# A helical minibinder against a mycobacterial tryptophanase

The binder covered a largely helical surface near the N-terminus of its target, a protein annotated as a tryptophanase from Mycobacteriaceae, of which the sequence here may be one domain. The surface combined exposed aromatic rings, small side chains and a few charges, and the 86-residue binder laid two helices across it. All structures and binding effects described here were computed, not measured.

Target sequence: MNHGDEQGFAWALAETAEPFLKPAERHWLCVKIGAGDYRGAILELLERFAAADRELPLALAPSLEAWVSGFAGSRYEQRLRSLAVRIRLGPPIPEPIVVAPPPRLVARRP

Starting binder: MSKKREKRREELEELEEILEEFEEAEKKFNKRLARVARKMRSNPSSSVRREFRNLSRMGEKFARHKAEPEEEIREIREALKEEKRR

Folding the sequences together gives this model.
């Protein structure tokens, strides 16, 4: 896995976790990501998802699996696999309602 | 000084520390971006183009997230000014 994919995963986790992070906690995580400590930020965010019993969006599950797989054979693999199993996945994304183009006006009525 | 005022000053101090670290991270990021921009000018291979797009996109995210503590600092400073007038 590459730095660009890991960086993107870190930002996606941080933005998804916003509703259950205190502002200062989120700011420190963003500093960590901006400074290039993607692994430290991802680990902390995953621990926060598990501890808060929050669902990880299903769209991020492939990224989680890819990230954990990067530790295969390392001394950390078992711990990270255990952590990943504790994180619940959210429901599938609802089917898109845009089979026909939506109205192009600025109004976005339900 | 009230307990509310002291809590606000403590919060401000942490946010100012956070912003200092954002600025240090930004310096490191800008050095990486400058290095990749030089590669783009001399030899824009597909991997260099991908790295440049990636860094540019992440820079936009970083800037958006940095704006949040900046706004929070502004709000707390205004609140402290109102308390002082009383």
């Amino acid at each position: 896995m590459n730095h660009g994919d890991e960086q993107g995963f870190a930002w996606a986790l941080a933005e998804t976790a916003e509703p259950f992070l205190k502002p200062a906690e989120r700011h420190w995580l963003c500093v960590k990501i901006g400074a290039g400590d993607y692994r430290g930020a991802i680990l902390e965010l995953l621990e926060r998802f598990a501890a808060a019993d929050r669902e990880l969006p299903l769209a991020l599950a492939p990224s989680l699996e890819a990230w954990v797989s990067g530790f295969a054979g390392s001394r950390y693999e078992q711990r990270l696999r255990s952590l990943a199993v504790r994180i619940r996945l959210g429901p599938p994304i609802p089917e898109p309602i845009v089979v026909a183009p939506p109205p192009r006006l600025v109004a976005r009525r339900p | 000084m009230s307990k509310k005022r002291e809590k606000r000053r403590e919060e401000l101090e942490e946010l100012e520390e956070i912003l200092e670290e954002f600025e240090e991270a930004e310096k490191k990021f800008n050095k990486r971006l400058a290095r990749v921009a030089r590669k783009m000018r001399s030899n824009p291979s597909s991997s260099v183009r991908r790295e440049f797009r990636n860094l540019s996109r992440m820079g936009e995210k970083f800037a958006r997230h940095k704006a949040e503590p900046e706004e929070e600092i502004r709000e707390i400073r205004e609140a402290l000014k109102e308390e002082k007038r009383r």

At the start, the binder's first helix ran along the target's Ala24, His27, Trp28, Val31 and Ala35. Its second helix covered Gln7, Trp11, Glu15, Arg26 and Gly34, and also reached His27. Each variant was made from the running best and compared with it.

## 1. Glutamate in place of His65

The binder's His65, in the second helix, lay against the target's Trp11, Glu15 and Cys30 and hydrogen-bonded to Glu15. Glutamate here was predicted to impair binding. It formed a salt bridge with the target's Arg26 and kept Cys30, but left Trp11 and Glu15. The new ion pair apparently did not repay those losses, and the starting design remained the running best.

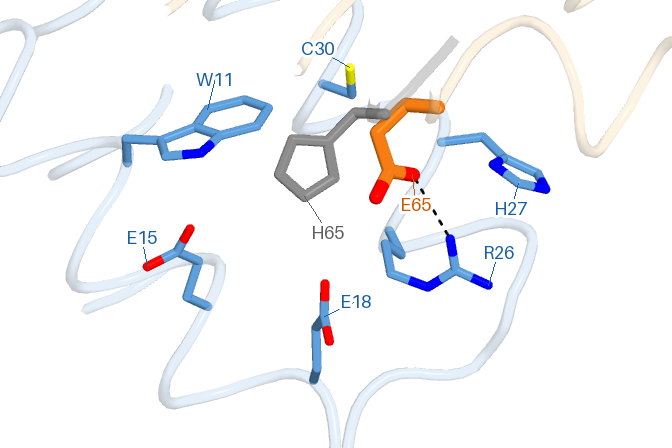
Glutamate in place of His65 near the target's Trp11, Glu15, Arg26 and Cys30, with the old side chain gray, the new one orange and target residues blue. Each close-up shows one of several predicted models, with close polar atoms joined by dashes; a bond that most other predictions lack is treated as absent in the text.

## 2. Glycine in place of Ile18, phenylalanine in place of Lys61

In the first helix, the binder's Ile18 nestled against the target's Ala24, His27 and Trp28. In the second, Lys61 rested on Trp11 and formed a salt bridge with Glu15. Together the changes were strongly disfavored by the calculation, which could not place the binder reliably. Glycine removes a hydrophobic side chain and tends to weaken helices, while phenylalanine cannot form an ion pair, so either could have contributed.

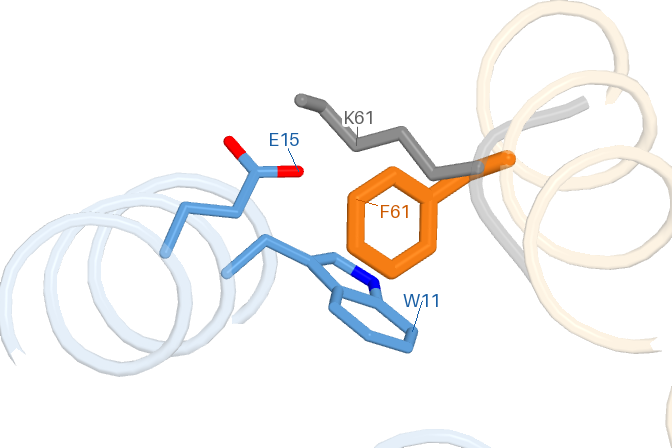
Phenylalanine in place of Lys61 beside the target's Trp11 and Glu15, with the variant laid onto the earlier pose.

## 3. Glutamine in place of Phe29, asparagine in place of Met58

The binder's Phe29, in the first helix, had no consistent target contact, while Met58, in the second, leaned on the target's Gln7 and Trp11. Predicted binding was improved, and this variant became the running best.

Asn58 stayed against Gln7 and hydrogen-bonded to Trp11 and the backbone of Gly34, which Gln29 only grazed. The binder's Asn54 backbone gained a hydrogen bond to Gln7, while its Arg32 lost one to the target's Tyr38. A short amide plausibly suited the exposed polar groups here better than methionine, though the credit could not be divided between the changes.

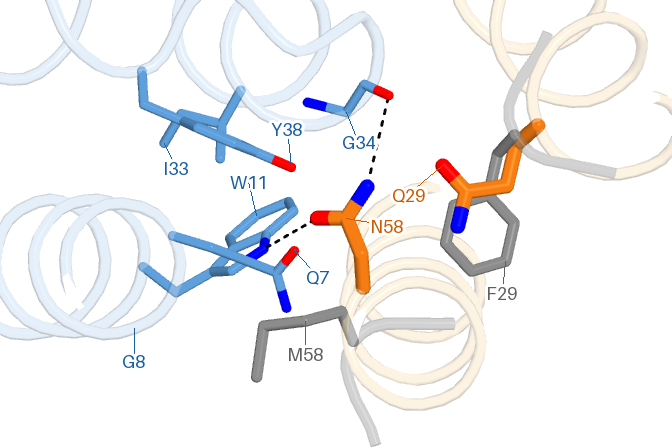
Asparagine in place of Met58 and glutamine in place of Phe29, with the target's Gln7, Trp11, Gly34 and Tyr38.

## 4. Methionine in place of Glu21 and of Pro69

The binder's Glu21, in the first helix, lay across the target's Trp28 and Val31, and Pro69, in the second, touched His27. The double change was expected to hurt binding badly. Both methionines kept those partners, but the binder's Glu14 and Glu17 lost their hold on Trp28, and His65 lost its hydrogen bond to Glu15. These neighboring losses may have mattered, but neither change was isolated.

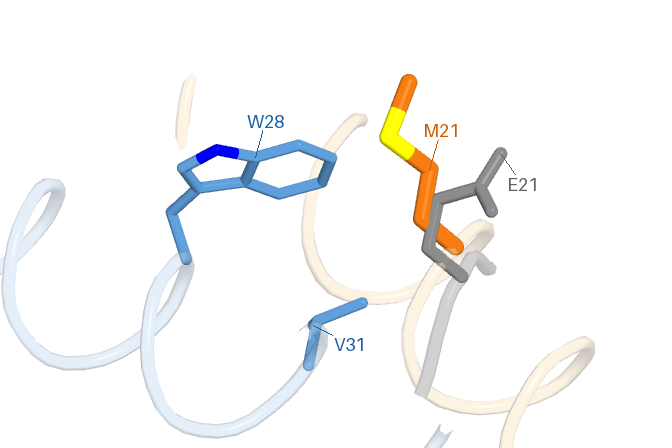
Methionine in place of Glu21, with the target's Trp28 and Val31.

## 5. Methionine in place of Phe22

In the running best, the binder's Phe22 sat in the first helix against the target's Cys30 and Val31. The methionine variant outperformed it in silico and became the running best, carrying Gln29 and Asn58 forward.

Met22 contacted His27 and Val31. The binder's Gln29 now rested on Ala35 and hydrogen-bonded to its backbone, and Asn58 gained a bond to the backbone of Ile33. A flexible side chain may have let the helices settle more closely than the rigid ring had allowed.

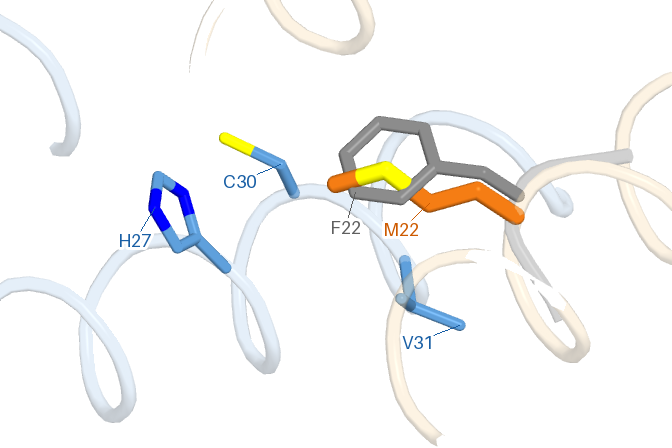
Methionine in place of Phe22, with the target's His27, Cys30 and Val31.

## 6. Arginine in place of Glu68

The binder's Glu68, in the second helix, formed a salt bridge with the target's Arg26. With the charge reversed, predicted binding was essentially unchanged. Arg68 paired with the target's Glu18 but sat close to the like-charged Arg26, so attraction and repulsion may have roughly balanced. The running best kept glutamate.

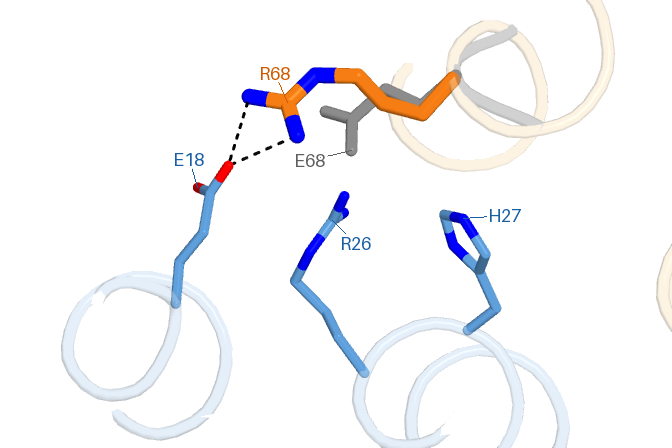
Arginine in place of Glu68, with the target's Glu18, Arg26 and His27.

## 7. Glutamate in place of His65, in the new background

In the running best, the binder's His65 still touched the target's Trp11 and Cys30 and hydrogen-bonded to Glu15. Predicted binding was reduced by the change. Glu65 reached Arg26 and this time kept Trp11, yet Glu15 lost both its hydrogen bond and its salt bridge with the binder's Lys61. Gln29 and Asn58 also lost bonds to the target backbone. The recurring loss of Glu15 suggested that an acid was a poor neighbor for it.

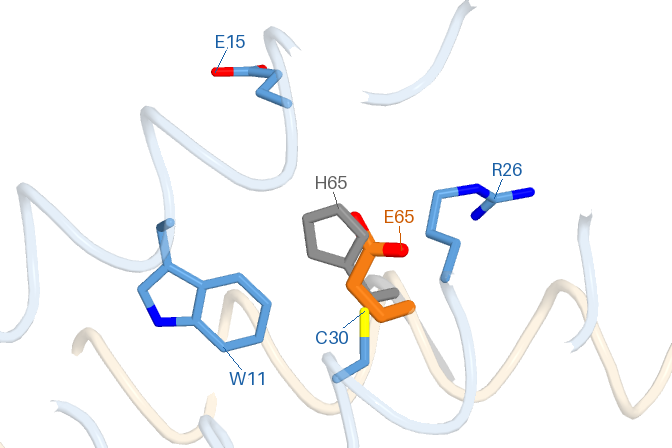
Glutamate in place of His65, with the target's Trp11, Glu15, Arg26 and Cys30.

## 8. Alanine in place of Glu10, glutamate in place of His65

The binder's Glu10, early in the first helix, made no lasting target contact, whereas His65 bridged the target's Trp11, Glu15 and Cys30. The calculation disfavored this pair. Ala10 also stayed clear of the target, and Glu65 again traded Glu15 for Arg26. Position 65 was the likelier cause, given how that change had fared alone.

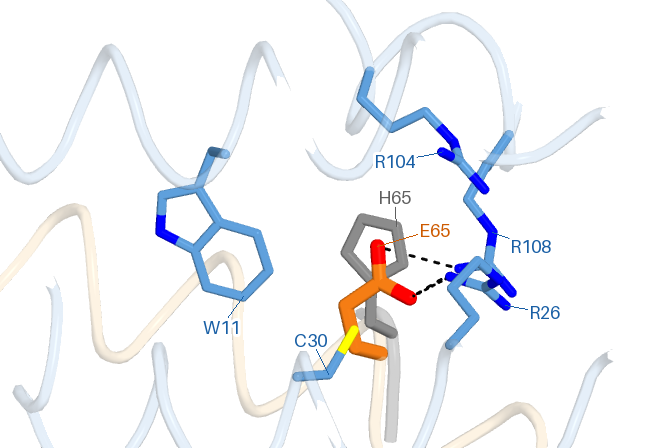
Glutamate in place of His65 with the target's Trp11, Arg26, Cys30, Arg104 and Arg108, the old binder laid onto the new pose.

## 9. Arginine in place of Glu6

The binder's Glu6, near the start of the first helix, had no regular partner on the target. Arginine was expected neither to help nor to hurt appreciably. It found no partner either, as befitted a position away from the interface, and the change was not kept.

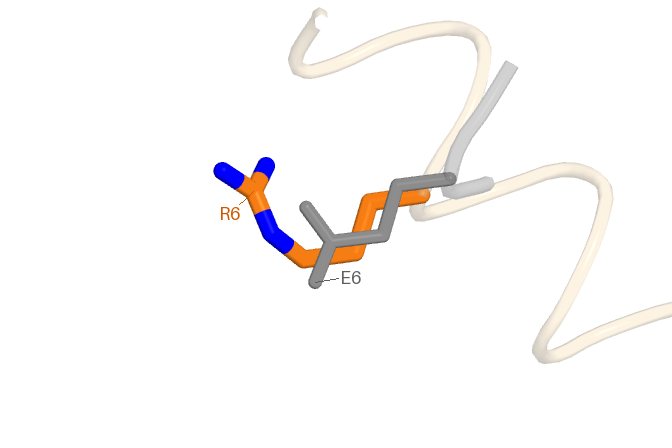
Arginine in place of Glu6, with no target residue near enough to be drawn.

## 10. Valine in place of Gln29

The binder's Gln29 lay on the target's Ala35 and hydrogen-bonded to its backbone. The valine variant underperformed in silico. Val29 merely brushed Gly34, while the binder's Asn58 lost its bond to Ile33 and Phe62 left Val31. Valine's side chain is shorter and cannot hydrogen-bond, which probably left this edge of the interface less secure.

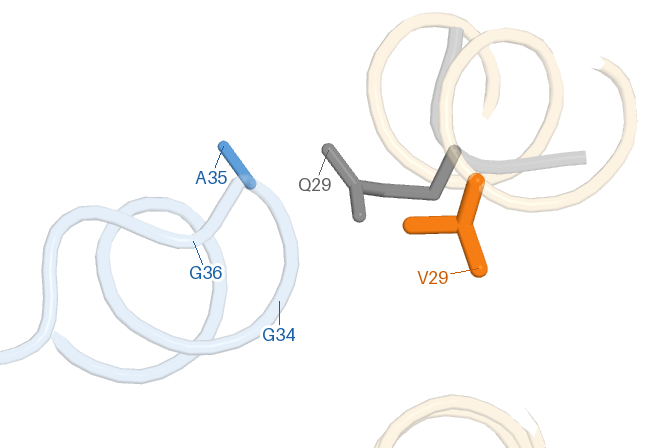
Valine in place of Gln29, with the target's Gly34, Ala35 and Gly36.

## 11. Leucine in place of Glu21

The binder's Glu21 rested on the target's Trp28 and Val31. Leucine was predicted to impair binding severely. It touched the same residues, but, as in variant 4, the binder's Glu14 and Glu17 lost Trp28, and Gln29 also slipped off Ala35. Glutamate may have helped position the first helix while keeping its charged tip in water, although the contacts did not fully explain so large a drop.

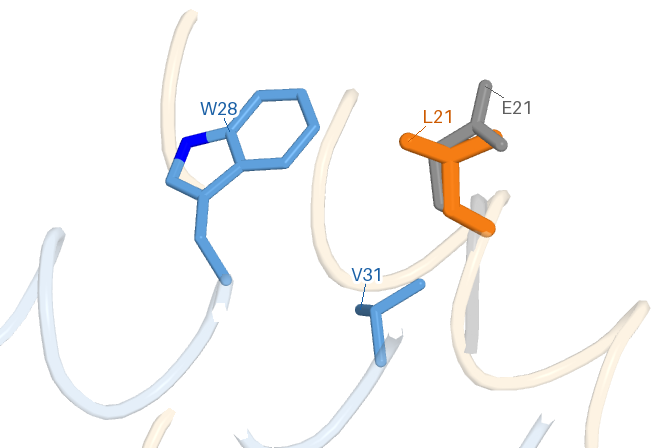
Leucine in place of Glu21, with the target's Trp28 and Val31.

## 12. Valine in place of Asn58

By now the binder's Asn58 touched the target's Gln7 and hydrogen-bonded to Trp11, Tyr38 and the backbones of Ile33 and Gly34. Valine was expected to hurt binding. It kept only Gln7, and the binder's Gln29 shifted from Ala35 to the backbone of Gly34. Because valine is close to asparagine in size, the result pointed to the amide's hydrogen bonding as the useful property.

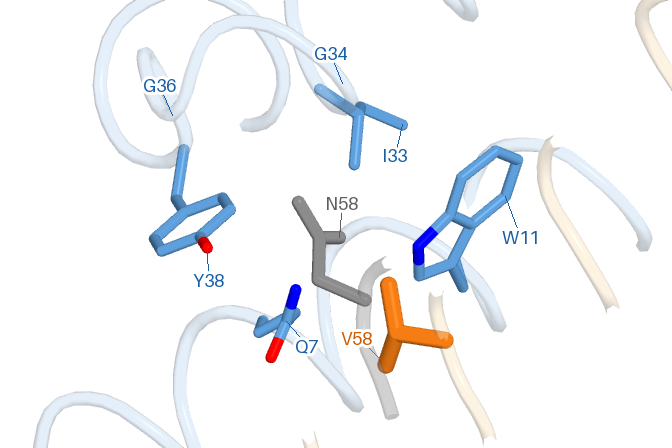
Valine in place of Asn58, with the target's Gln7, Trp11, Ile33, Gly34 and Tyr38.

## 13. Methionine in place of Lys61, glutamate in place of His65

The binder's Lys61 and His65, a helical turn apart, both lay on the target's Trp11 and made polar contacts with Glu15. Predicted binding fell with the two changes. Both new residues retained Trp11, and Glu65 paired with Arg26, but neither engaged Glu15. Asn58 also lost its bonds to Ile33 and Tyr38. Covering the indole ring seemed insufficient, though methionine's own effect was not separable.

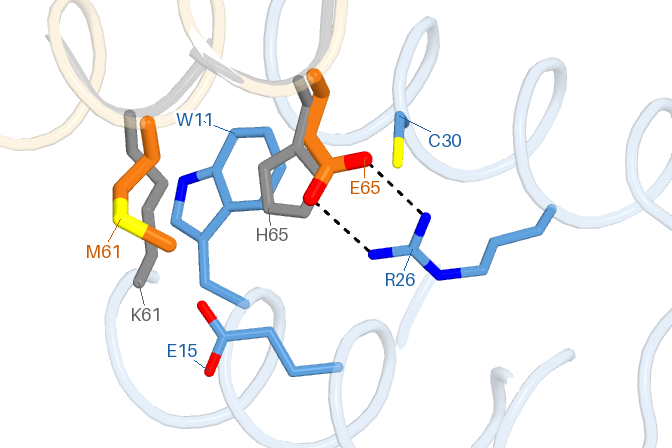
Methionine in place of Lys61 and glutamate in place of His65, with the target's Trp11, Glu15, Arg26 and Cys30.

## 14. Tryptophan in place of Asn54

The binder's Asn54, in the second helix, hydrogen-bonded through its backbone to the target's Gln7. Tryptophan was disfavored by the calculation. It reached the target's His3 and Gly4, but the Gln7 bond disappeared and the binder's Asn58 lost Ile33 and Tyr38. The bulky ring may have nudged the helix away from those polar partners.

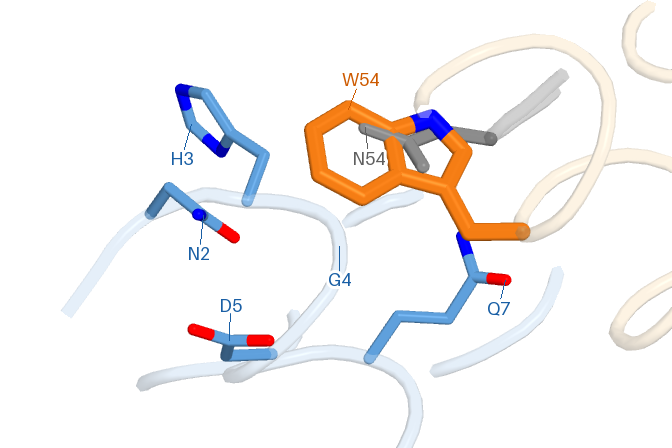
Tryptophan in place of Asn54, with the target's His3, Gly4 and Gln7.

## 15. Methionine in place of Ile18, serine in place of Lys61

The binder's Ile18 fitted against the target's Ala24, His27 and Trp28, while Lys61 spanned Trp11 and Glu15. Predicted binding was sharply reduced, and no trustworthy arrangement of the complex emerged. Methionine lacks isoleucine's compact branching, and serine has neither lysine's reach nor its charge. As in variant 2, disturbing both helices at once may have been too much.

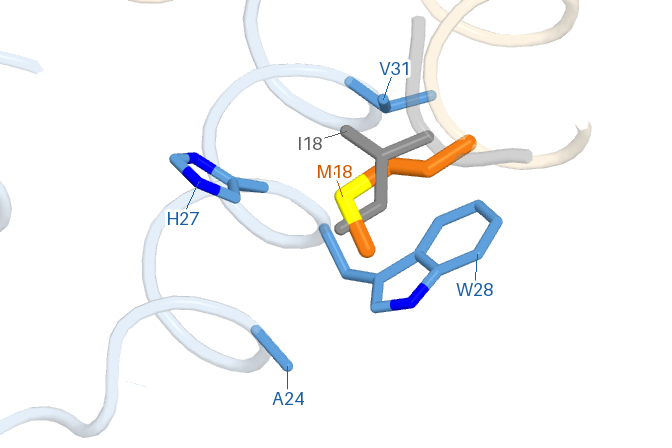
Methionine in place of Ile18, with the target's Ala24, His27, Trp28 and Val31.

## 16. Serine in place of Asn58, leucine in place of Glu72

The binder's Asn58 linked the target's Gln7, Trp11, Ile33, Gly34 and Tyr38. Farther along the second helix, Glu72 touched and hydrogen-bonded to His27. This combination was predicted to impair binding. Ser58 kept Gln7 and the Trp11 bond but lost the rest, and Leu72 scarcely reached His27. The binder's Ala25, Gln29 and Arg32 gained contacts with Gly34, while Gln29 left Ala35. Both changes gave up hydrogen bonds, so either could have been responsible.

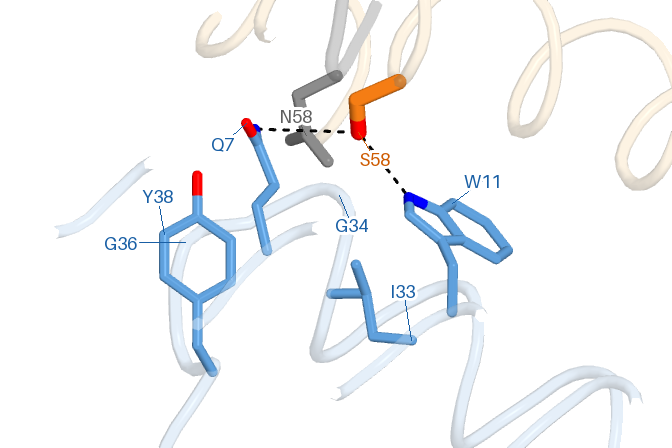
Serine in place of Asn58, with the target's Gln7, Trp11, Ile33, Gly34 and Tyr38.

## 17. Phenylalanine in place of Lys61

The binder's Lys61 laid its chain on the target's Trp11 and paired its charge with Glu15. With phenylalanine as the sole change, the design underperformed in silico. The ring kept Trp11, but the salt bridge was gone, as were the binder's Gln29 and Asn58 bonds to the target backbone. Lysine probably suited the site by serving both partners. The drop was milder than in variant 2, hinting that Ile18 had mattered there, although the backgrounds differed.

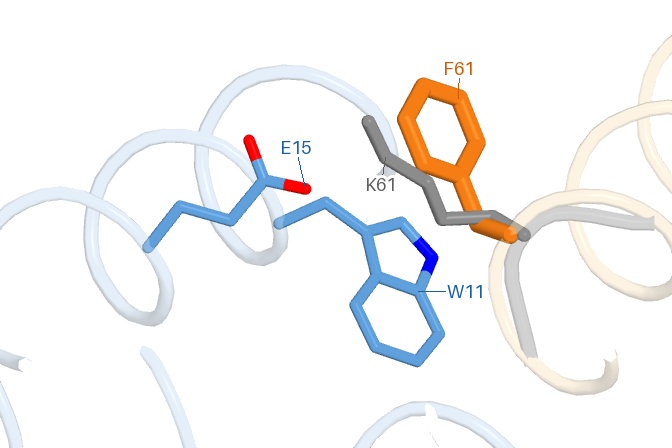
Phenylalanine in place of Lys61, with the target's Trp11 and Glu15.

## 18. Isoleucine in place of Glu21, tryptophan in place of Asn58

The binder's Glu21 covered the target's Trp28 and Val31, and Asn58 hydrogen-bonded to Trp11, Tyr38 and the backbones of Ile33 and Gly34. The calculation heavily disfavored the variant, and the binder shifted on the target. Ile21 kept the same partners, while Trp58 lay on Gln7, Gly8 and Trp11 without any of asparagine's hydrogen bonds. Contacts with Ala24 and Ala35 were lost. Crowding at position 58 was plausible, but a hydrophobic residue at 21 had been very costly by itself in variant 11.

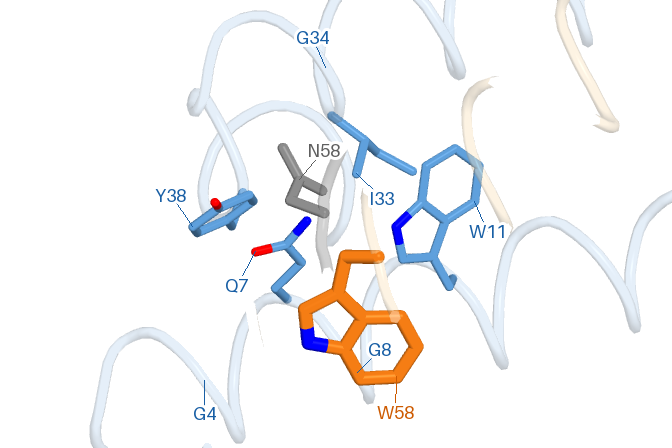
Tryptophan in place of Asn58, with the target's Gln7, Gly8, Trp11, Gly34 and Tyr38.

## The resulting design

The best design overall was variant 5, with methionine in place of Phe22, glutamine in place of Phe29 and asparagine in place of Met58. Its predicted binding was much improved over the start, and its interface was modelled with confidence.

Final binder: MSKKREKRREELEELEEILEEMEEAEKKQNKRLARVARKMRSNPSSSVRREFRNLSRNGEKFARHKAEPEEEIREIREALKEEKRR

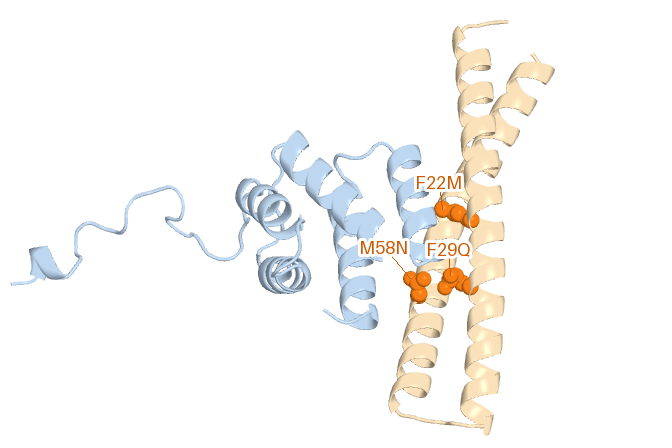
The whole final complex, with the target pale blue, the binder pale orange and the side chains that differ from the start as orange spheres.

## What the target wants from a binder

On the first helix, the predictions favored flexible methionine at binder position 22, against the target's His27 and Val31, and glutamine at 29 to reach the backbone of Ala35. They favored keeping Glu21 over Trp28 and Val31, alongside Glu14 and Glu17. Ile18 appeared worth preserving, though it was never changed alone.

On the second helix, they favored asparagine at 58, whose small amide linked the target's Trp11, Tyr38 and exposed backbone. Lys61 and His65 each combined contact with Trp11 and a polar bond to Glu15. Phe62 lay on Trp11, Val31 and Gly34 but went untested, and the contacts of Pro69 and Glu72 with His27 were altered only in double changes. Positions 6 and 68 accepted a charge reversal.

The predictions argued against hydrophobic replacements at 21, 58 and 61, valine at 29, tryptophan at 54 and glutamate at 65. Overall, they favored side chains that covered the target's rings while also satisfying the nearby polar groups.